# Fitting a helical minibinder to a YgjP-like protein

How can a small protein cover exposed hydrocarbon while accommodating the charges around it? That is the problem on this YgjP-like metallopeptidase domain-containing protein from unclassified Desulfobacteraceae, where a largely helical site mixes leucines with glutamates and lysines. The binder is a 68-residue design that presents two helices joined by a loop.

Target sequence: MRQSQTIDFKEIGPVYFERSFRAKRLNISIRAPGKVRVGVPQTVTLDQAKIFVRCHIEWIQKHLNRLHKEAALPRPSNILNTLEKLAAEEKITKRVNDLAKRYGFAFNKLTIRSQKTKWGSCSSKNNLSLNMKLARLPQELMDYVIVHELVHTRIKNHSREFWSELEKYMPDARLKDSELNKYNLRLL

Starting binder: MRTREELRRELTALVRELEELVEERRRRGLYDDPAYRARVRDLIRRAYELLRELMEVEAEEERRRRRQ

Computed backbone of the complex, before any changes:
């Protein structure tokens, strides 16, 4: 037998036979879809190894089928990332509604998105856009950003009037604004 | 005890249901609907529970793999 050889089997496709100097027994490894490997000890012939594979055809087919099904599913890390985004959106949406009701604000549309440069904005039509990463801030800072944008539904600039209005709801708003600068949005 | 494949399938389906629910709420402007809020929270909770269980199953399978 050569050091390694690939042989096609009708039922399971290509099988990679590799001479293994350390192995005491024939072994079948299936680590990825379409990749069946057999370790062949020095004392075992290729014909004996083929017979071994044929005796395990059903087992090999079952495991290959399982791996193909698993490859079609998203990885757990991708699922976690998606779930974290959905959870953040729910948390921020709930808090926007709570604060808007508490302070008597109305808005048109709310969008939660991932942005690298800003925590939030309010359009001239009172459409709110908030950064998903607000969910990573301390509650007081998240509240500051939300109320800041809610006040923009009434005052569209950062005039003295804007700050006076904002301070009615959050007396320490300027302190919160300063504290927010400690959080680098690009690094979150 | 559920297998890795069963847990991944269930978790994937639940997250898809959650995505659809959140998108529907966004489209309809139902930002303060108590029924939507309660259902979204329940789905999130269940998804984290399934994810935790899946991570435990994967860790056990990795430990078995290293022993062989």
């Amino acid at each position: 037998m050569r050091q390694s050889q690939t042989i096609d089997f009708k039922e399971i496709g290509p099988v990679y036979f590799e001479r293994s100097f350390r192995a005491k027994r024939l072994n079948i490894s299936i680590r990825a879809p379409g990749k069946v490997r057999v370790g062949v000890p020095q004392t075992v012939t290729l014909d004996q190894a083929k017979i071994f594979v044929r005796c395990h055809i059903e087992w090999i087919q079952k495991h290959l089928n399982r791996l193909h099904k698993e490859a079609a599913l998203p990885r757990p890390s991708n699922i976690l990332n998606t779930l974290e985004k959905l959870a953040a959106e729910e948390k921020i949406t709930k808090r926007v509604n709570d604060l808007a009701k508490r302070y008597g604000f109305a808005f048109n549309k709310l969008t939660i998105r991932s942005q690298k440069t800003k925590w939030g904005s309010c359009s001239s039509k009172n459409n709110l856009s908030l950064n998903m990463k607000l969910a990573r801030l301390p509650q007081e800072l998240m509240d500051y950003v939300i109320v800041h944008e809610l006040v923009h539904t009434r005052i569209k600039n950062h005039s003295r009037e804007f700050w006076s209005e904002l301070e009615k709801y959050m007396p320490d708003a300027r302190l919160k604004d300063s504290e927010l600068n400690k959080y680098n949005l690009r690094l979150l | 005890m559920r297998t890795r494949e069963e847990l991944r399938r269930e978790l994937t389906a639940l997250v898809r249901e959650l995505e659809e629910l959140v998108e529907e709420r966004r489209r309809r402007g139902l930002y303060d609907d108590p029924a939507y809020r309660a259902r979204v929270r329940d789905l999130i909770r269940r998804a984290y529970e399934l994810l935790r269980e899946l991570m435990e199953v994967e860790a056990e399978e990795e430990r078995r793999r290293r022993r062989q």

All structures and binding effects described here are computed, and none has been measured. Each round is compared with the baseline, the best design so far. Residues mentioned with numbers below 60 belong to the binder, and those above 60 to the target.

## The loop and second helix

In round 1, what is the binding verdict on changing aspartate 32 to leucine and valine 40 to alanine?

Prediction: Unfavorable, with much weaker binding. In the loop, leucine keeps Asp32's contact with the target's Asn97 but cannot form its salt bridge to Lys101. On the second helix, alanine hardly reaches Glu90, against which Val40 rests. Either loss could be responsible.

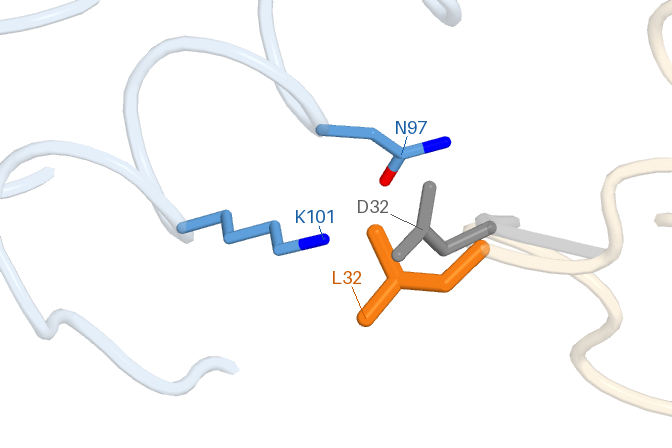
Aspartate 32 to leucine near target Asn97 and Lys101, with the old side chain gray, the new one orange and target residues blue. Dashes in these pictures mark polar contacts in a single prediction; only those that persist from model to model count as bonds in the text.

Is valine 40 to glutamate, in round 2, bad news for binding?

Prediction: Yes, very bad news. Val40 lies against the target's Glu90, and the variant finds no reliable placement on the target. Bringing two negative charges together is a likely cause.

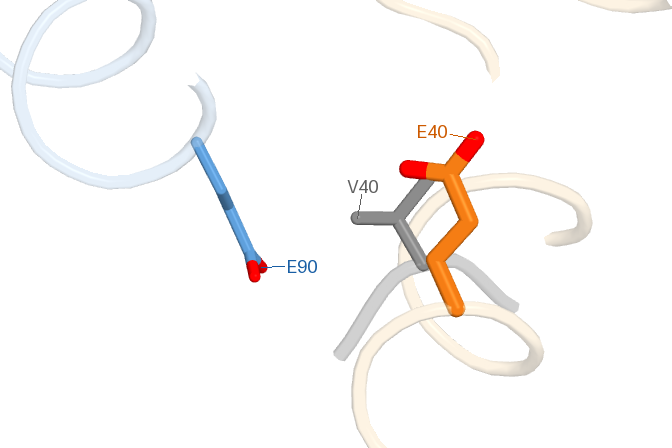
Valine 40 to glutamate near target Glu90.

## Along the first helix

Does round 3's change, arginine 9 to leucine, strengthen or weaken the complex?

Prediction: It strengthens it. Arg9 only grazes the target's Leu73, whereas leucine settles against it, probably giving that nonpolar side chain a better partner. Leu9 joins the baseline.

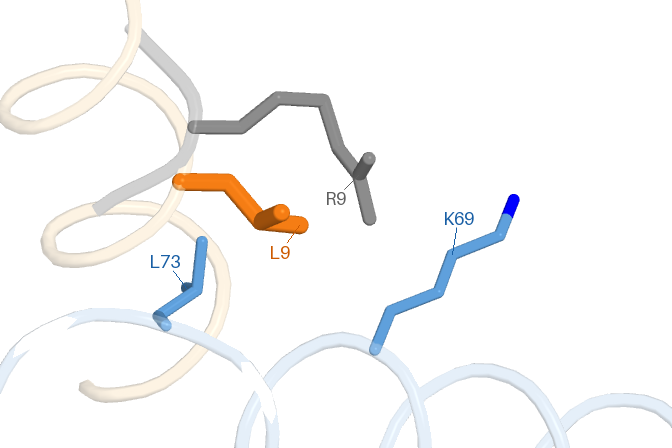
Arginine 9 to leucine near target Lys69 and Leu73.

What is the verdict in round 4 on valine 15 to histidine?

Prediction: Unfavorable, with far weaker binding. Histidine keeps valine's contacts with the target's Ile79 and Thr82 and adds a hydrogen bond to Thr82. However, the binder shifts, and its Glu5 loses touch with Arg66 and Glu70. The ring seems too bulky for this spot.

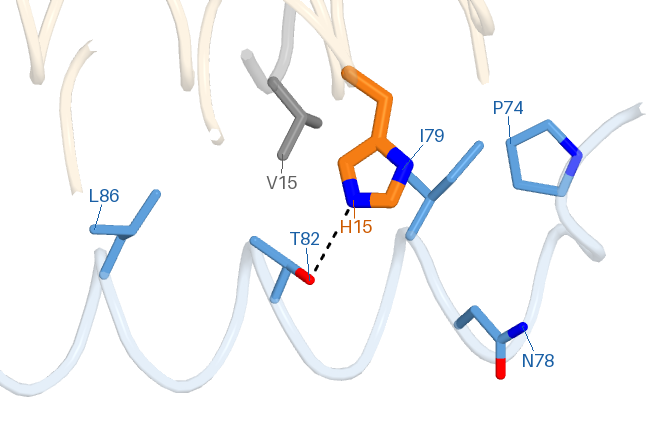
Valine 15 to histidine near target Ile79, Thr82 and Leu86.

## The second helix and the loop beside it

Is round 5's tyrosine 48 to histidine bad news for binding?

Prediction: Yes, binding weakens. Both rings lie against the target's Leu83, so the contacts offer little explanation. The smaller, more polar histidine may cover the leucine less well.

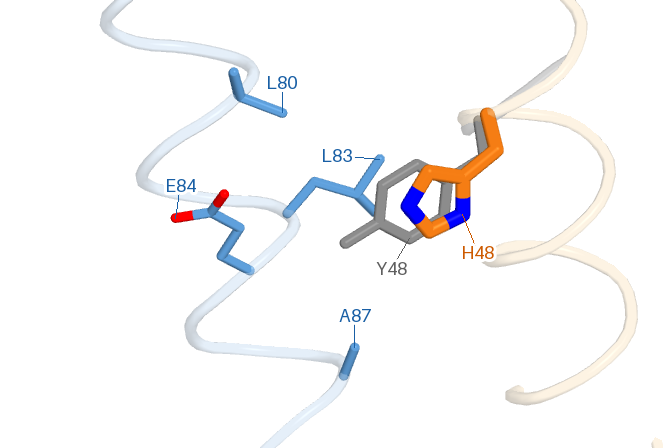
Tyrosine 48 to histidine near target Leu80, Leu83, Glu84 and Ala87.

Does leucine 30 to alanine strengthen or weaken the complex in round 6?

Prediction: It does neither. In this baseline, neither side chain at this loop position touches the target consistently, so there seems little to lose. Leu30 stays.

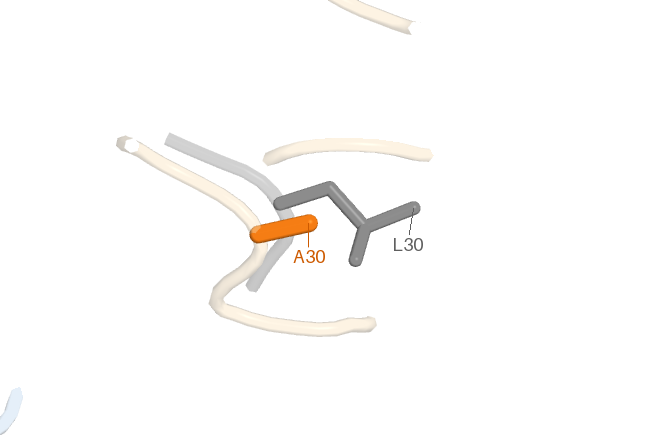
Leucine 30 to alanine, with no target residue close enough to draw.

What is round 7's verdict on leucine 30 to alanine with tyrosine 36 to glutamine?

Prediction: Indifferent, with no real change. Position 36, on the second helix, also lacks a lasting target contact before or after. Neither change is kept.

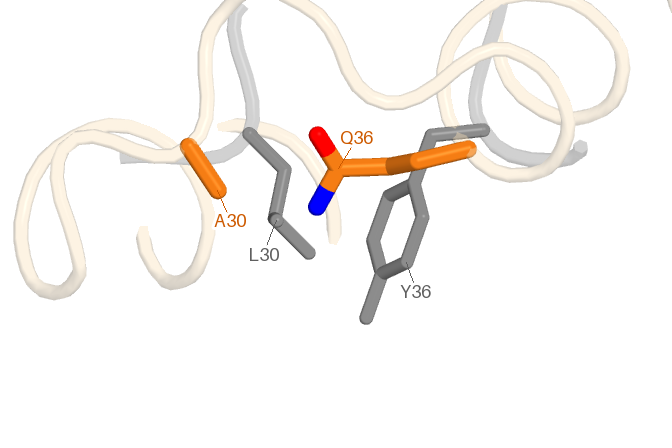
Leucine 30 to alanine and tyrosine 36 to glutamine, with no target residue close enough to draw.

## Facing the target's glutamates

In round 8, is it bad news to change valine 22 to arginine and arginine 25 to tyrosine?

Prediction: Yes, binding is weaker. On the first helix, Arg22 trades valine's contact with the target's Leu86 for a salt bridge to Glu89, while the binder's Arg26 loses its own bridge to that glutamate. Tyr25 gives up arginine's bridge to Glu90 and finds no steady partner. This round cannot separate the two effects.

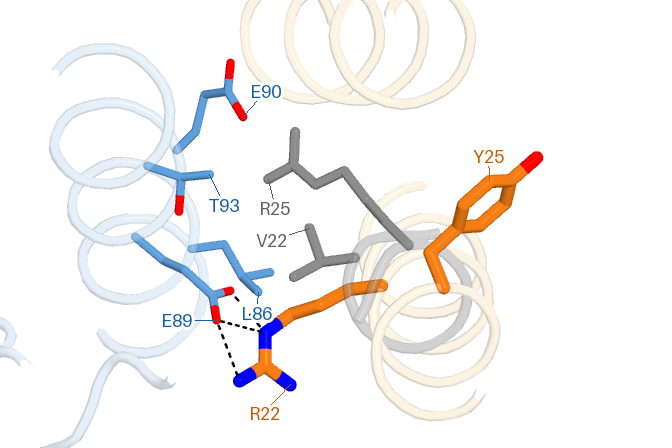
Valine 22 to arginine and arginine 25 to tyrosine near target Leu86, Glu89, Glu90 and Thr93.

Does round 9, glutamate 5 to leucine with tyrosine 48 to arginine, strengthen or weaken the complex?

Prediction: It does neither. Early in the first helix, Leu5 removes a negative charge beside the target's Glu70, keeps the contacts with Arg66 and Glu70, and adds Lys69. Arg48 only brushes Leu83 and Ala87, where tyrosine rested on Leu83. A gain may cancel a loss, but neither change is tested alone or kept.

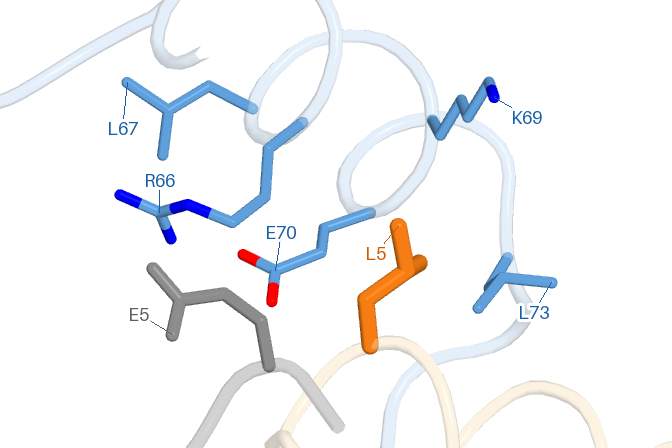
Glutamate 5 to leucine near target Arg66, Lys69, Glu70 and Leu73.

## Across both helices and the loop

What is the verdict on round 10, leucine 9 to isoleucine with arginine 37 to tyrosine?

Prediction: Favorable, with stronger binding. Isoleucine preserves the contact with the target's Leu73. On the second helix, Arg37 scarcely meets Glu90 and Lys94, while tyrosine lies against Lys94, where an uncharged ring plausibly suits the lysine's hydrocarbon stem. The binder's Arg25 also gains a salt bridge to Glu89. Neither change can take sole credit, and both enter the baseline.

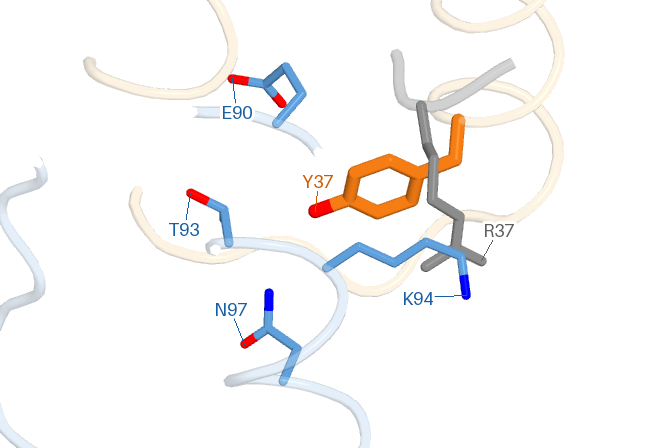
Arginine 37 to tyrosine near target Glu90, Thr93, Lys94 and Asn97.

Is round 11's pairing of arginine 25 to tyrosine and leucine 30 to alanine bad news?

Prediction: Yes, binding weakens. In the new baseline, Arg25 bridges the target's Glu89 and Glu90 and touches Thr93, while Leu30 reaches Asn97, Phe107 and Leu110. Neither replacement holds a steady contact, so either could account for the decline.

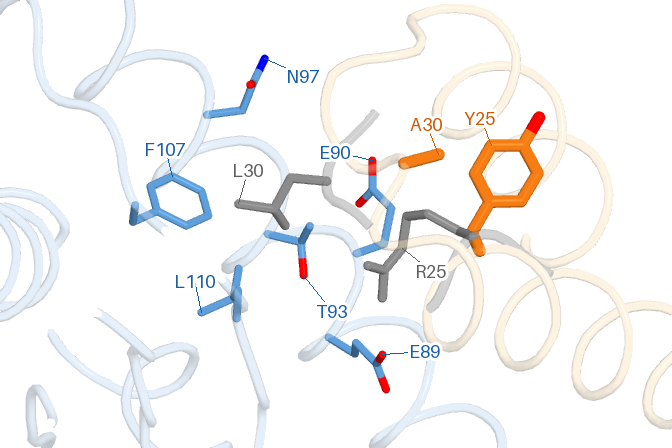
Arginine 25 to tyrosine and leucine 30 to alanine near target Glu89, Glu90, Thr93, Asn97, Phe107 and Leu110.

In round 12, does valine 22 to arginine with tyrosine 37 to arginine strengthen or weaken the complex?

Prediction: It weakens it greatly. Arg22 still touches the target's Leu86 and bridges Glu89, but lacks valine's contact with Glu90. Arg37 keeps touching Lys94, now placing one positive charge beside another. Repulsion may contribute, though the blame cannot be divided.

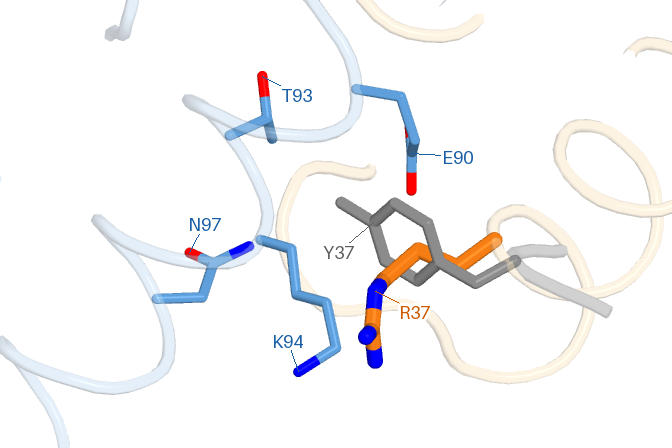
Tyrosine 37 to arginine near target Glu90, Thr93, Lys94 and Asn97.

## The middle and end of the first helix

What is the verdict on valine 15 to histidine against this baseline, in round 13?

Prediction: Unfavorable, with much weaker binding. Val15 sits against the target's Thr82, and with histidine no dependable bound arrangement emerges. As in round 4, crowding is a reasonable inference.

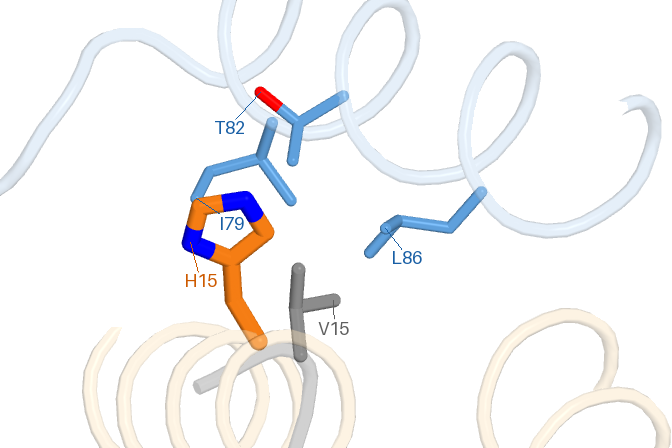
Valine 15 to histidine near target Ile79, Thr82 and Leu86, with the variant laid onto the earlier design's pose.

Is it bad news when round 14 combines valine 15 to histidine with arginine 25 to tyrosine?

Prediction: Yes, very bad news. The baseline's contacts with Thr82, Glu89 and Glu90 give way to an uncertain placement of the binder. His15 alone does this too, so the round says little about Tyr25.

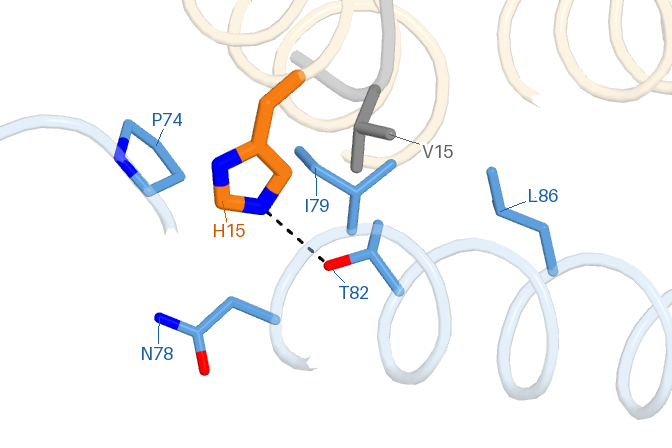
Valine 15 to histidine near target Pro74, Asn78, Ile79, Thr82 and Leu86.

Does round 15, arginine 26 to tyrosine with tyrosine 48 to histidine, strengthen or weaken the complex?

Prediction: It weakens it sharply. Tyr26 replaces a salt bridge to the target's Glu89 with a hydrogen bond, touches Thr111 and hydrogen-bonds to the backbone of Ile112. His48 stays on Leu83, but the binder's Arg25 loses its bridge to Glu90. Lost charge pairing may outweigh the new contacts, although His48, unfavorable in round 5, may share the blame.

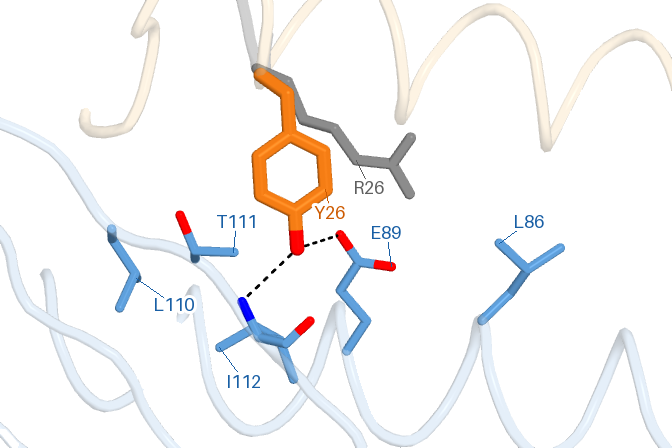
Arginine 26 to tyrosine near target Glu89, Thr111 and Ile112.

## Where the first helix meets the loop

What is the verdict in round 16 on arginine 25 to tyrosine alone?

Prediction: Unfavorable, with weaker binding. Both of Arg25's salt bridges, to the target's Glu89 and Glu90, disappear, and tyrosine makes no lasting contact. A new bridge from the binder's Arg41 to Glu90 does not make up the difference. This acidic patch appears to favor a positive charge at position 25.

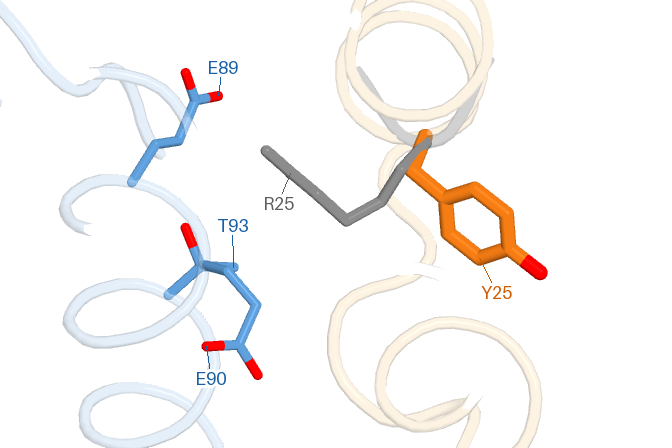
Arginine 25 to tyrosine near target Glu89, Glu90 and Thr93.

Is leucine 30 to alanine alone, in round 17, bad news?

Prediction: No, it is neither good nor bad. Alanine gives up leucine's contacts with the target's Asn97, Phe107 and Leu110, so these apparently contribute little. That points to Tyr25 as the main cause of round 11's decline. The baseline keeps Leu30.

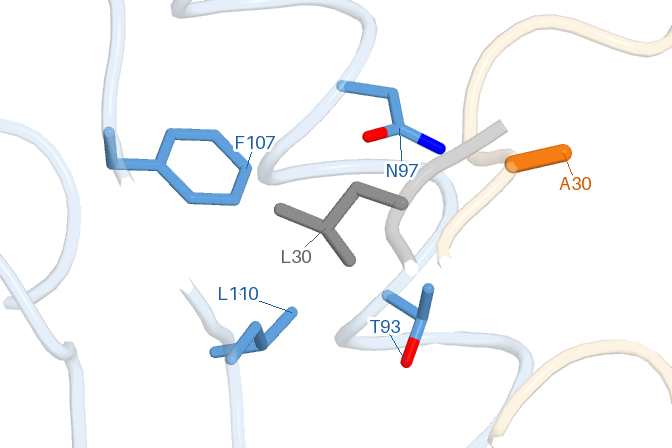
Leucine 30 to alanine near target Thr93, Asn97, Phe107 and Leu110.

## What this target wants

The best design comes from round 10 and differs from the start by arginine 9 to isoleucine and arginine 37 to tyrosine. It is predicted to bind far better than the starting design, with a confidently modelled interface.

Final binder: MRTREELRIELTALVRELEELVEERRRRGLYDDPAYYARVRDLIRRAYELLRELMEVEAEEERRRRRQ

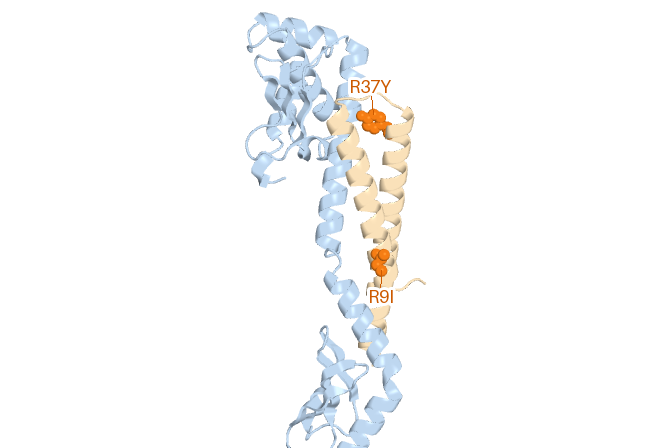
The whole final complex, with the target pale blue, the binder pale orange and side chains that differ from the start as orange spheres.

The predictions favor nonpolar side chains along the target's hydrophobic stripe: leucine or isoleucine at binder position 9 against Leu73, compact Val15 against Thr82, and Tyr48 on Leu83. The binder's Leu11, Leu18, Ile44, Ala47, Leu51 and Leu54 extend this surface, though none is varied.

Around the stripe, they favor matched charges, most clearly Arg25 facing the target's Glu89 and Glu90. Arg26 opposite Glu89, Asp32 opposite Lys101, Tyr37 against Lys94 and Val22 on Leu86 also look worth keeping, but that evidence comes from paired changes. Position 30 tolerates alanine.

The predictions argue against histidine at 15 or 48, tyrosine at 25, and a negative charge at 40, where small, uncharged valine sits beside the target's Glu90. An extra hydrogen bond or salt bridge is no assurance of stronger predicted binding when it disturbs the existing fit.